Client: The target is an acetyltransferase from Streptococcus.

Target sequence: MIELREISDENFHDCLHIDSGISKEDYVDSVEFSLAEAWSLRPFSHPKAIYNGMDLIGYVSLYCKDRNGEIINFVIDKQYQGKELGRKAVEVCIDYLQTEHSVTQISLPVHEKHLEARKFWKKLGFQESNNIEDDYIFMRRIL

Starting minibinder: HPMTEEELEELYQQLWRELQELQAMYIDAKARGASDEEIRAIQDALDRVFEAFLSAVYQLKEARK

Here is the predicted structure of the unmutated complex.
């Protein structure tokens, strides 16, 4: 069962060690950077640990303002990739944004050269937009 | 002697905790109608802790190279 949990003293250290396995680190921010970013965006950004049962499998920061959602810095640890857990985790994130924050549309940035991520999000119903900033493409899904 | 990766991660966690505590103090002070002087002091502490927090991000990046 996939669920989102708060970043706490119990899981903080483990969250810092979540490793996407991507050798091109330029496309994926670290958890520690994401936490600093989330702090700067408070109270609209909500960093979360992603669990499958007792297993910490990933991290995400979820931004919510005025019925608009954004999925920021979604990462699944490499040891849990390729098991449909990423798709299930995104579905949980969408449900959280809809249910807890009344979000009606969700956007996210993806580096234009991160082709695997673009394919992943397209399969989940996100559409690429014409909005490109600093080599990042914004993708959007209307709920 | 530069901090080890583990020491930096412990520092980073401590700074995160401190940010949460100061933010709670800020919210409480605003709700109580605290003086401008008290509000500014909490904001100054938040700024100092956040600067250290962001610096730790950079140091962790260097330590992991």
């Amino acid at each position: 069962m996939i669920e989102l949990r708060e970043i706490s003293d119990e899981n903080f250290h483990d969250c810092l060690h979540i490793d996407s396995g991507i050798s091109k680190e330029d496309y994926v921010d670290s958890v520690e950077f994401s936490l600093a970013e989330a702090w700067s965006l408070r109270p609209f950004s909500h960093p979360k640990a992603i669990y499958n049962g007792m297993d910490l499998i990933g991290y995400v920061s979820l931004y919510c303002k005025d019925r608009n959602g954004e999925i920021i810095n979604f990462v699944i640890d490499k040891q849990y990739q390729g098991k449909e857990l990423g798709r299930k985790a995104v579905e949980v994130c969408i449900d959280y944004l809809q249910t807890e924050h009344s979000v009606t549309q969700i956007s996210l940035p993806v580096h234009e050269k991160h082709l695997e991520a673009r394919k992943f999000w397209k399969k989940l119903g996100f559409q690429e937009s014409n909005n490109i900033e600093d080599d990042y493409i914004f993708m959007r899904r209307i709920l | 002697h530069p901090m080890t990766e583990e020491e930096l991660e412990e520092l980073y966690q401590q700074l995160w905790r401190e940010l949460q505590e100061l933010q709670a103090m800020y919210i409480d002070a605003k709700a109580r109608g605290a003086s401008d002087e008290e509000i500014r002091a909490i904001q100054d502490a938040l700024d100092r802790v956040f600067e250290a927090f962001l610096s730790a991000v950079y140091q962790l990046k260097e330590a992991r190279k």

Consultant: All the structures and binding effects here come from computation, not measurement.

Client: The first mutant combines F53Q and V57L. Binder Phe53 rests against target Leu35 and Ala36, and binder Val57 against target Glu32 and Phe33. How does its affinity compare with the starting design's?

Consultant: It is predicted to fall far short, with no reliable binding pose. A polar glutamine may suit that hydrophobic patch poorly, though the bulkier leucine could also be responsible.

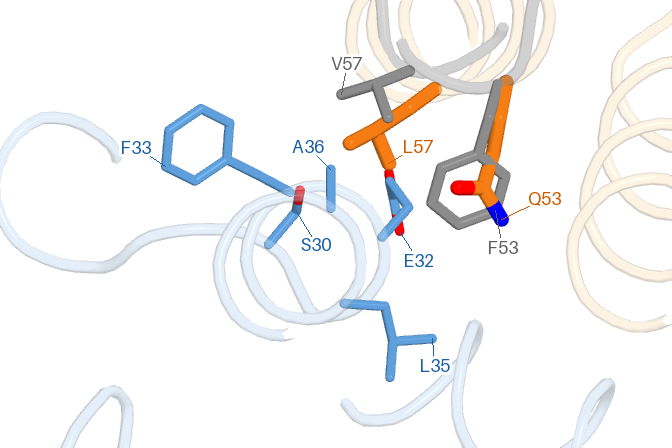
F53Q and V57L overlaid on the earlier pose, with old side chains gray, new ones orange, and target residues, including Glu32, Phe33, Leu35 and Ala36, blue. Throughout, dashed lines are the polar contacts of just the one model drawn; the discussion ignores those that don't recur across predictions.

Client: Binder Gln20 only grazes target Trp39, while Val57 meets target Glu32 and Phe33. Does Q20M with V57S leave affinity intact?

Consultant: No, predicted affinity drops steeply, and the binder's placement becomes uncertain. Serine may give up valine's nonpolar contact, but the two mutations cannot be separated.

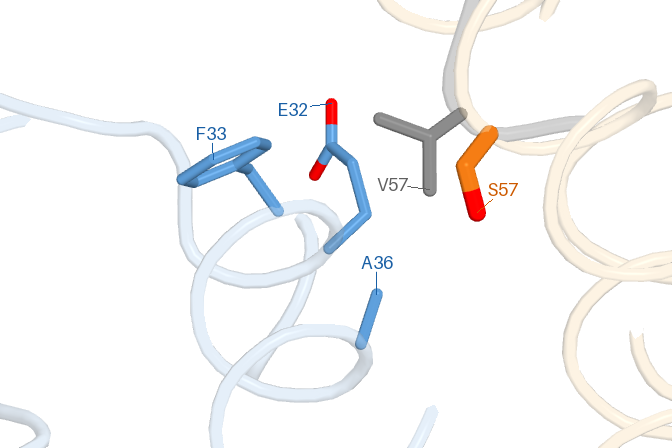
V57S overlaid on the earlier pose beside target Glu32, Phe33 and Ala36.

Client: What are F53A and V57E likely to do, replacing the pair that covers target Glu32, Phe33, Leu35 and Ala36?

Consultant: They are expected to diminish binding greatly, and no convincing pose emerges. Plausibly, alanine leaves a gap while glutamate is repelled by target Glu32.

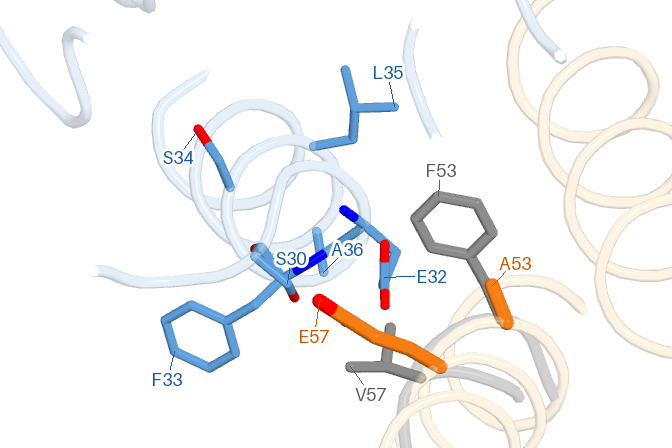
F53A and V57E overlaid on the earlier pose near target Glu32, Phe33, Leu35 and Ala36.

Client: Binder Trp16 lies against target Phe12 and Leu35. How does W16V compare with the parent sequence?

Consultant: Its computed binding is far weaker, without a dependable pose. Valine is probably too small to cover the hydrophobic surface that tryptophan spans.

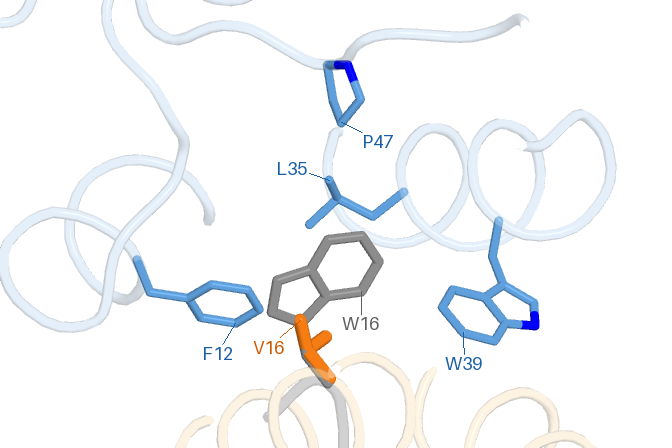
W16V overlaid on the earlier pose among target Phe12, Leu35, Trp39 and Pro47.

Client: Binder Leu19 touches target Trp39. Does affinity survive L19V?

Consultant: No, modelled affinity falls sharply, and the pose is unresolved. Valine is still hydrophobic, but it is shorter and less suited to a helix, either of which might matter.

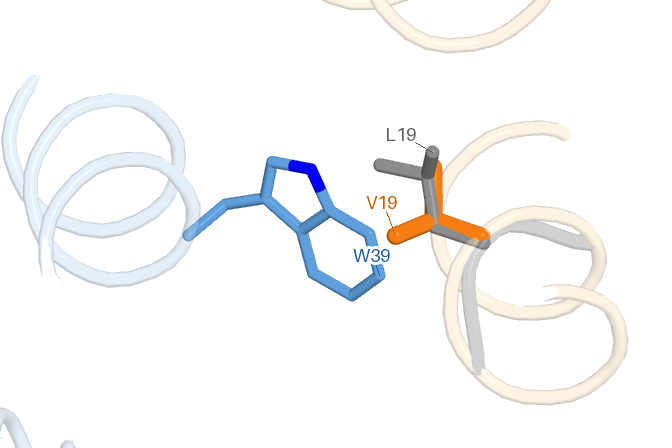
L19V overlaid on the earlier pose beside target Trp39.

Client: Binder Gln13 touches target Phe12 and hydrogen-bonds to target Asp9, through both side chain and backbone. What's Q13D likely to do?

Consultant: Severely weaken binding, by prediction, leaving no trustworthy pose. Aspartate's side chain cannot donate those hydrogen bonds, and its charge probably repels target Asp9.

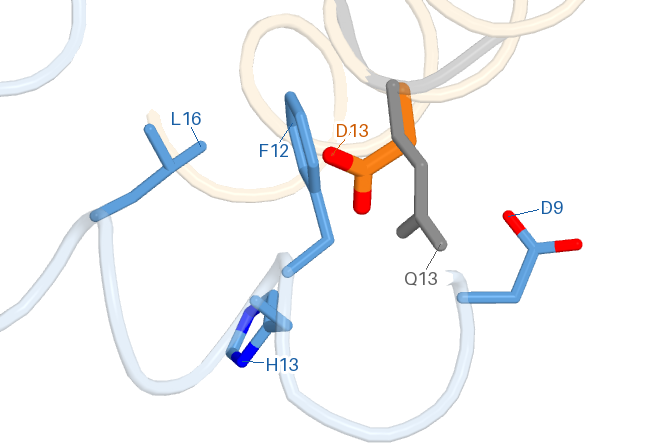
Q13D overlaid on the earlier pose near target Asp9, Phe12 and His13.

Client: How does a mutant with L19F, Q23E and V57T compare? Binder Leu19 and Gln23 touch target Trp39, Gln23 hydrogen-bonds to target Arg42, and Val57 meets target Glu32 and Phe33.

Consultant: It is predicted to trail the parent sequence badly. With no credible pose, there are no contacts to show which mutation is responsible.

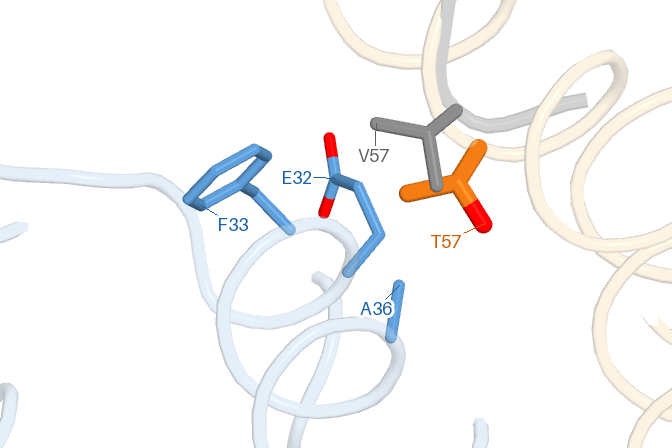
V57T overlaid on the earlier pose beside target Glu32, Phe33 and Ala36.

Client: On the binder's second helix, Leu46 leans on target Trp39. Does L46Q leave affinity intact?

Consultant: Predicted affinity actually rises greatly, and this becomes the parent sequence. Gln46 keeps the contact with target Trp39 and adds a hydrogen bond to target Arg42. Elsewhere, binder Trp16 gains target Pro47, while binder Leu60 loses target Glu32. Glutamine probably suits this spot because it can lie against a ring while offering arginine an oxygen.

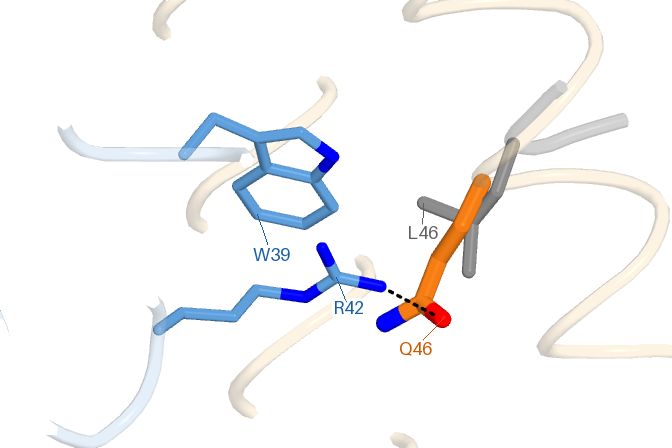
L46Q with target Trp39 and Arg42.

Client: Back at binder Gln13, beside target Asp9 and Phe12, what's Q13W likely to do?

Consultant: Little to predicted binding, so the parent sequence stays. Trp13 hydrogen-bonds to target Asp9 and spreads over target Ile7, Ser8 and Phe12. However, binder Tyr12 and Trp16 both lose contact with that phenylalanine, which may cancel the gains.

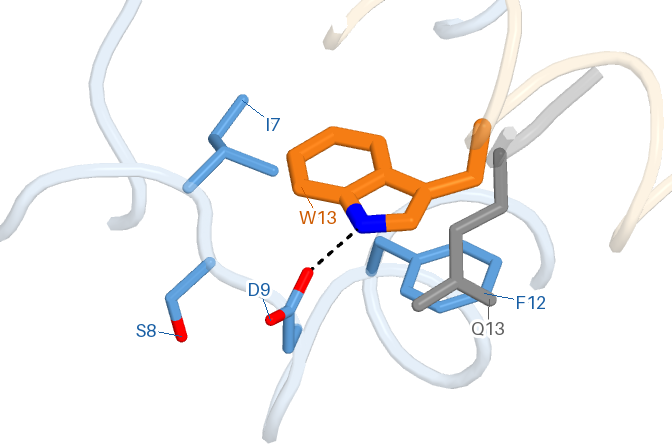
Q13W with target Ile7, Ser8, Asp9 and Phe12.

Client: Now take E9I, Q13Y and F53I. Binder Glu9 hydrogen-bonds to target His13 and His17 and touches target Leu16. Binder Gln13 meets target Asp9 and Phe12, and Phe53 covers target Leu35 and Ala36. How does this mutant compare?

Consultant: It is predicted to outperform the parent sequence, and all three mutations carry forward. Ile9 lies against target His13, Leu16 and His17, while binder Glu6 and Glu10 take over hydrogen bonding to the histidines. Tyr13 hydrogen-bonds to target Asp9 and contacts target Phe12 and His13. Ile53 hardly reaches target Ala36, and binder Gln23 loses its bond to target Arg42. Improved packing along the first helix may outweigh the losses, though no single mutation can be credited.

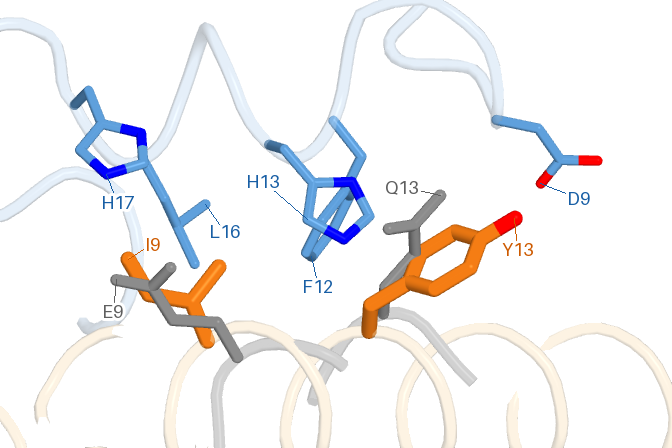
E9I and Q13Y with target Asp9, Phe12, His13, Leu16 and His17.

Client: With binder Tyr13 bonded to target Asp9, and Ile53 just brushing target Ala36, do Y13L and I53F together preserve affinity?

Consultant: No, computed affinity drops a long way. Phe53 regains target Leu35 and Ala36, but Leu13 touches only target Phe12. Losing tyrosine's hydrogen bond and broad ring is the likelier cause.

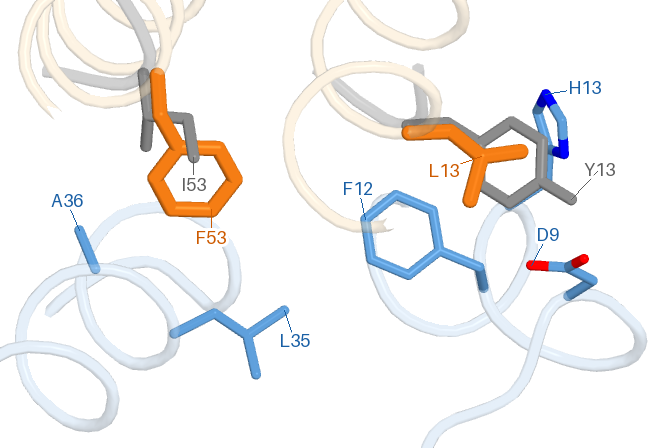
Y13L and I53F with target Asp9, Phe12, His13, Leu35 and Ala36.

Client: Binder Gln23 touches target Trp39. Binder Arg64 forms a salt bridge with target Glu32 and a hydrogen bond to target Leu16's backbone. What are Q23K and R64E likely to do?

Consultant: Diminish predicted binding greatly. The binder adopts a different pose, with Lys23 taking over both of arginine's partners and Glu64 finding no stable contact. Moving the positive charge may draw the binder out of its former alignment.

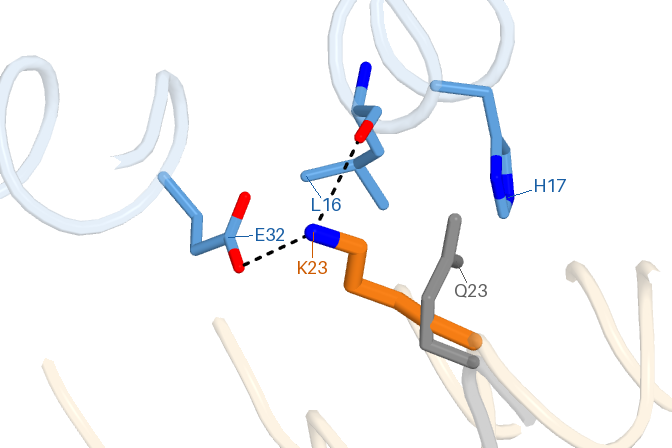
Q23K near target Leu16, His17 and Glu32, with the old binder overlaid on the new pose.

Client: How does the combination of Y13F, Q23I and L54Y compare? Binder Tyr13 hydrogen-bonds to target Asp9, Gln23 touches target Trp39, and Leu54 skims target Ala36.

Consultant: Its modelled affinity falls far below the parent sequence's. Phe13 keeps the ring contacts but lacks the hydrogen bond, Ile23 still meets target Trp39, and Tyr54 reaches target Phe33 and Ala36. Binder Trp16 loses target Ile7, and Gln46 loses target Trp39. The missing hydroxyl is a plausible cause, though it is not isolated.

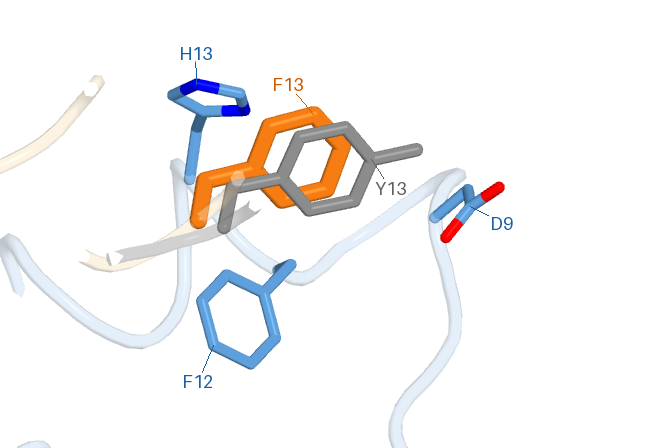
Y13F with target Asp9, Phe12 and His13.

Client: In the current parent sequence, binder Leu60 touches target Glu32 again. Does L60I leave affinity intact?

Consultant: Yes, predicted affinity is about the same, and the mutation is not kept. Ile60 makes the same contact, suggesting that either branched shape fits.

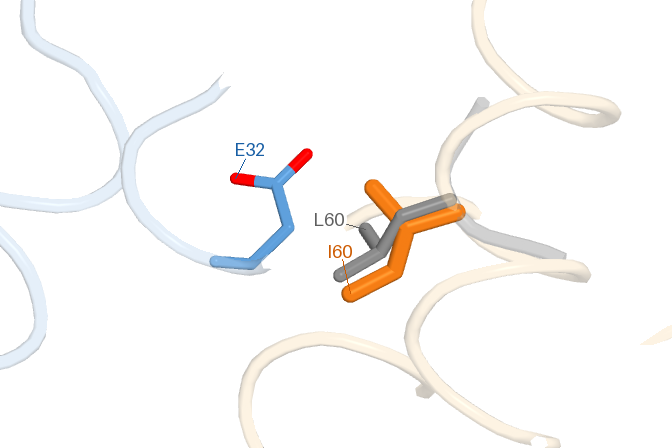
L60I with target Glu32.

Client: Binder Tyr12 contacts target Phe12, Leu16, Glu32 and Leu35, and hydrogen-bonds to the target backbone at Glu32 and Ala36. Binder Ile53 scarcely meets that alanine. What are Y12L and I53F likely to do?

Consultant: Enhance predicted binding, making this the parent sequence. Leu12 retains target Phe12, Leu16 and Glu32 without the hydrogen bonds, Phe53 covers target Leu35 and Ala36, and binder Gln23 regains its bond to target Arg42. The smaller leucine may complement the returning ring. Since I53F fares poorly alongside Y13L, restoring it is no guarantee of improvement.

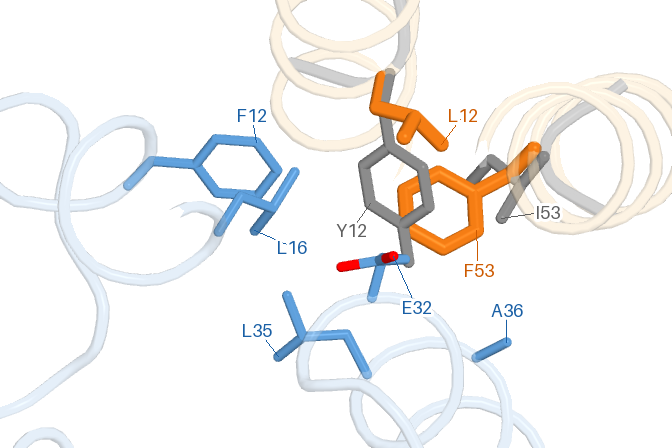
Y12L and I53F with target Phe12, Leu16, Glu32, Leu35 and Ala36.

Client: Binder Gln46 rests on target Trp39, and Arg64 holds target Glu32 and the backbone of target Leu16. How does Q46N with R64W compare?

Consultant: It is predicted to fall far short. Asn46 touches and hydrogen-bonds to target Trp39, but Trp64 only grazes arginine's former partners. The lost salt bridge probably matters, although shortening binder residue 46 could contribute.

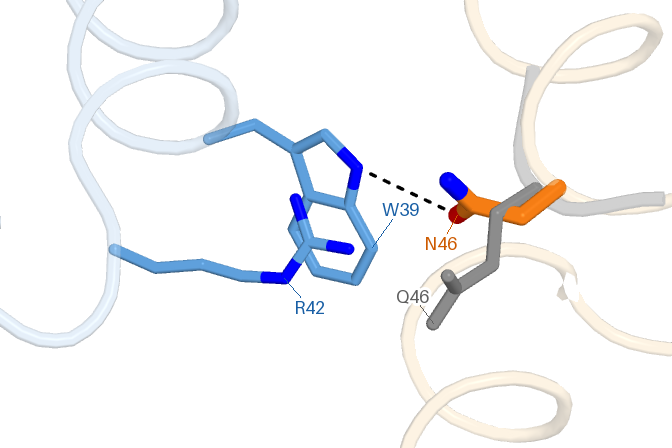
Q46N with target Trp39 and Arg42.

Client: Which design ranks highest overall?

Consultant: The one carrying E9I, Y12L, Q13Y and L46Q, with Phe53 restored. It has a confidently modelled interface and is predicted to bind far better than the start.

Its sequence: HPMTEEELIELLYQLWRELQELQAMYIDAKARGASDEEIRAIQDAQDRVFEAFLSAVYQLKEARK

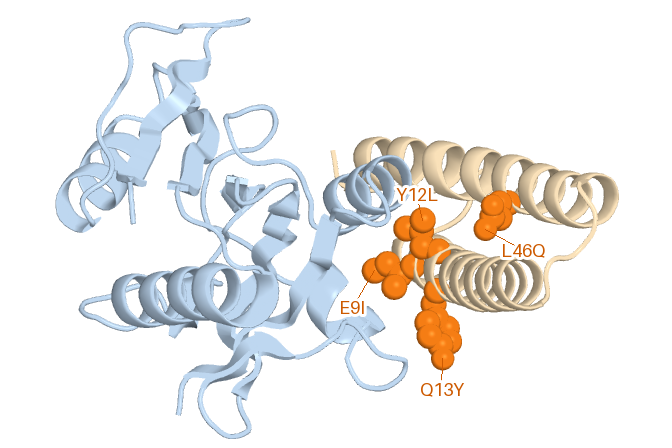
The final complex, with the target pale blue, the binder pale orange, and side chains that differ from the start as orange spheres.

Client: What does this target want from a binder?

Consultant: The predictions favor a hydrophobic face bordered by polar partners. On the binder's first helix, that means aliphatic residues at 9 and 12 against target Leu16, a large ring at 16 against target Phe12, and leucine at 19 against target Trp39. Position 13 does best with a hydrogen-bond donor for target Asp9, as glutamine, tryptophan and tyrosine all provide.

Around target Trp39 and Arg42, the favored design has glutamines at 23 and 46, though only Gln23 ends up bonded to the arginine. On the binder's second helix, Phe50, Phe53 and Val57 cover the target helix from Glu32 to Trp39, and Arg64 supplies a positive charge for target Glu32. Isoleucine is tolerated at 60 and, in one combination, at 53.

The predictions argue against shrinking binder Trp16 or Leu19 to valine, or placing aspartate at 13. Less certainly, because the evidence comes from combined mutations, they disfavor small or polar residues at 53, polar ones at 57, and replacing Gln23 or Arg64.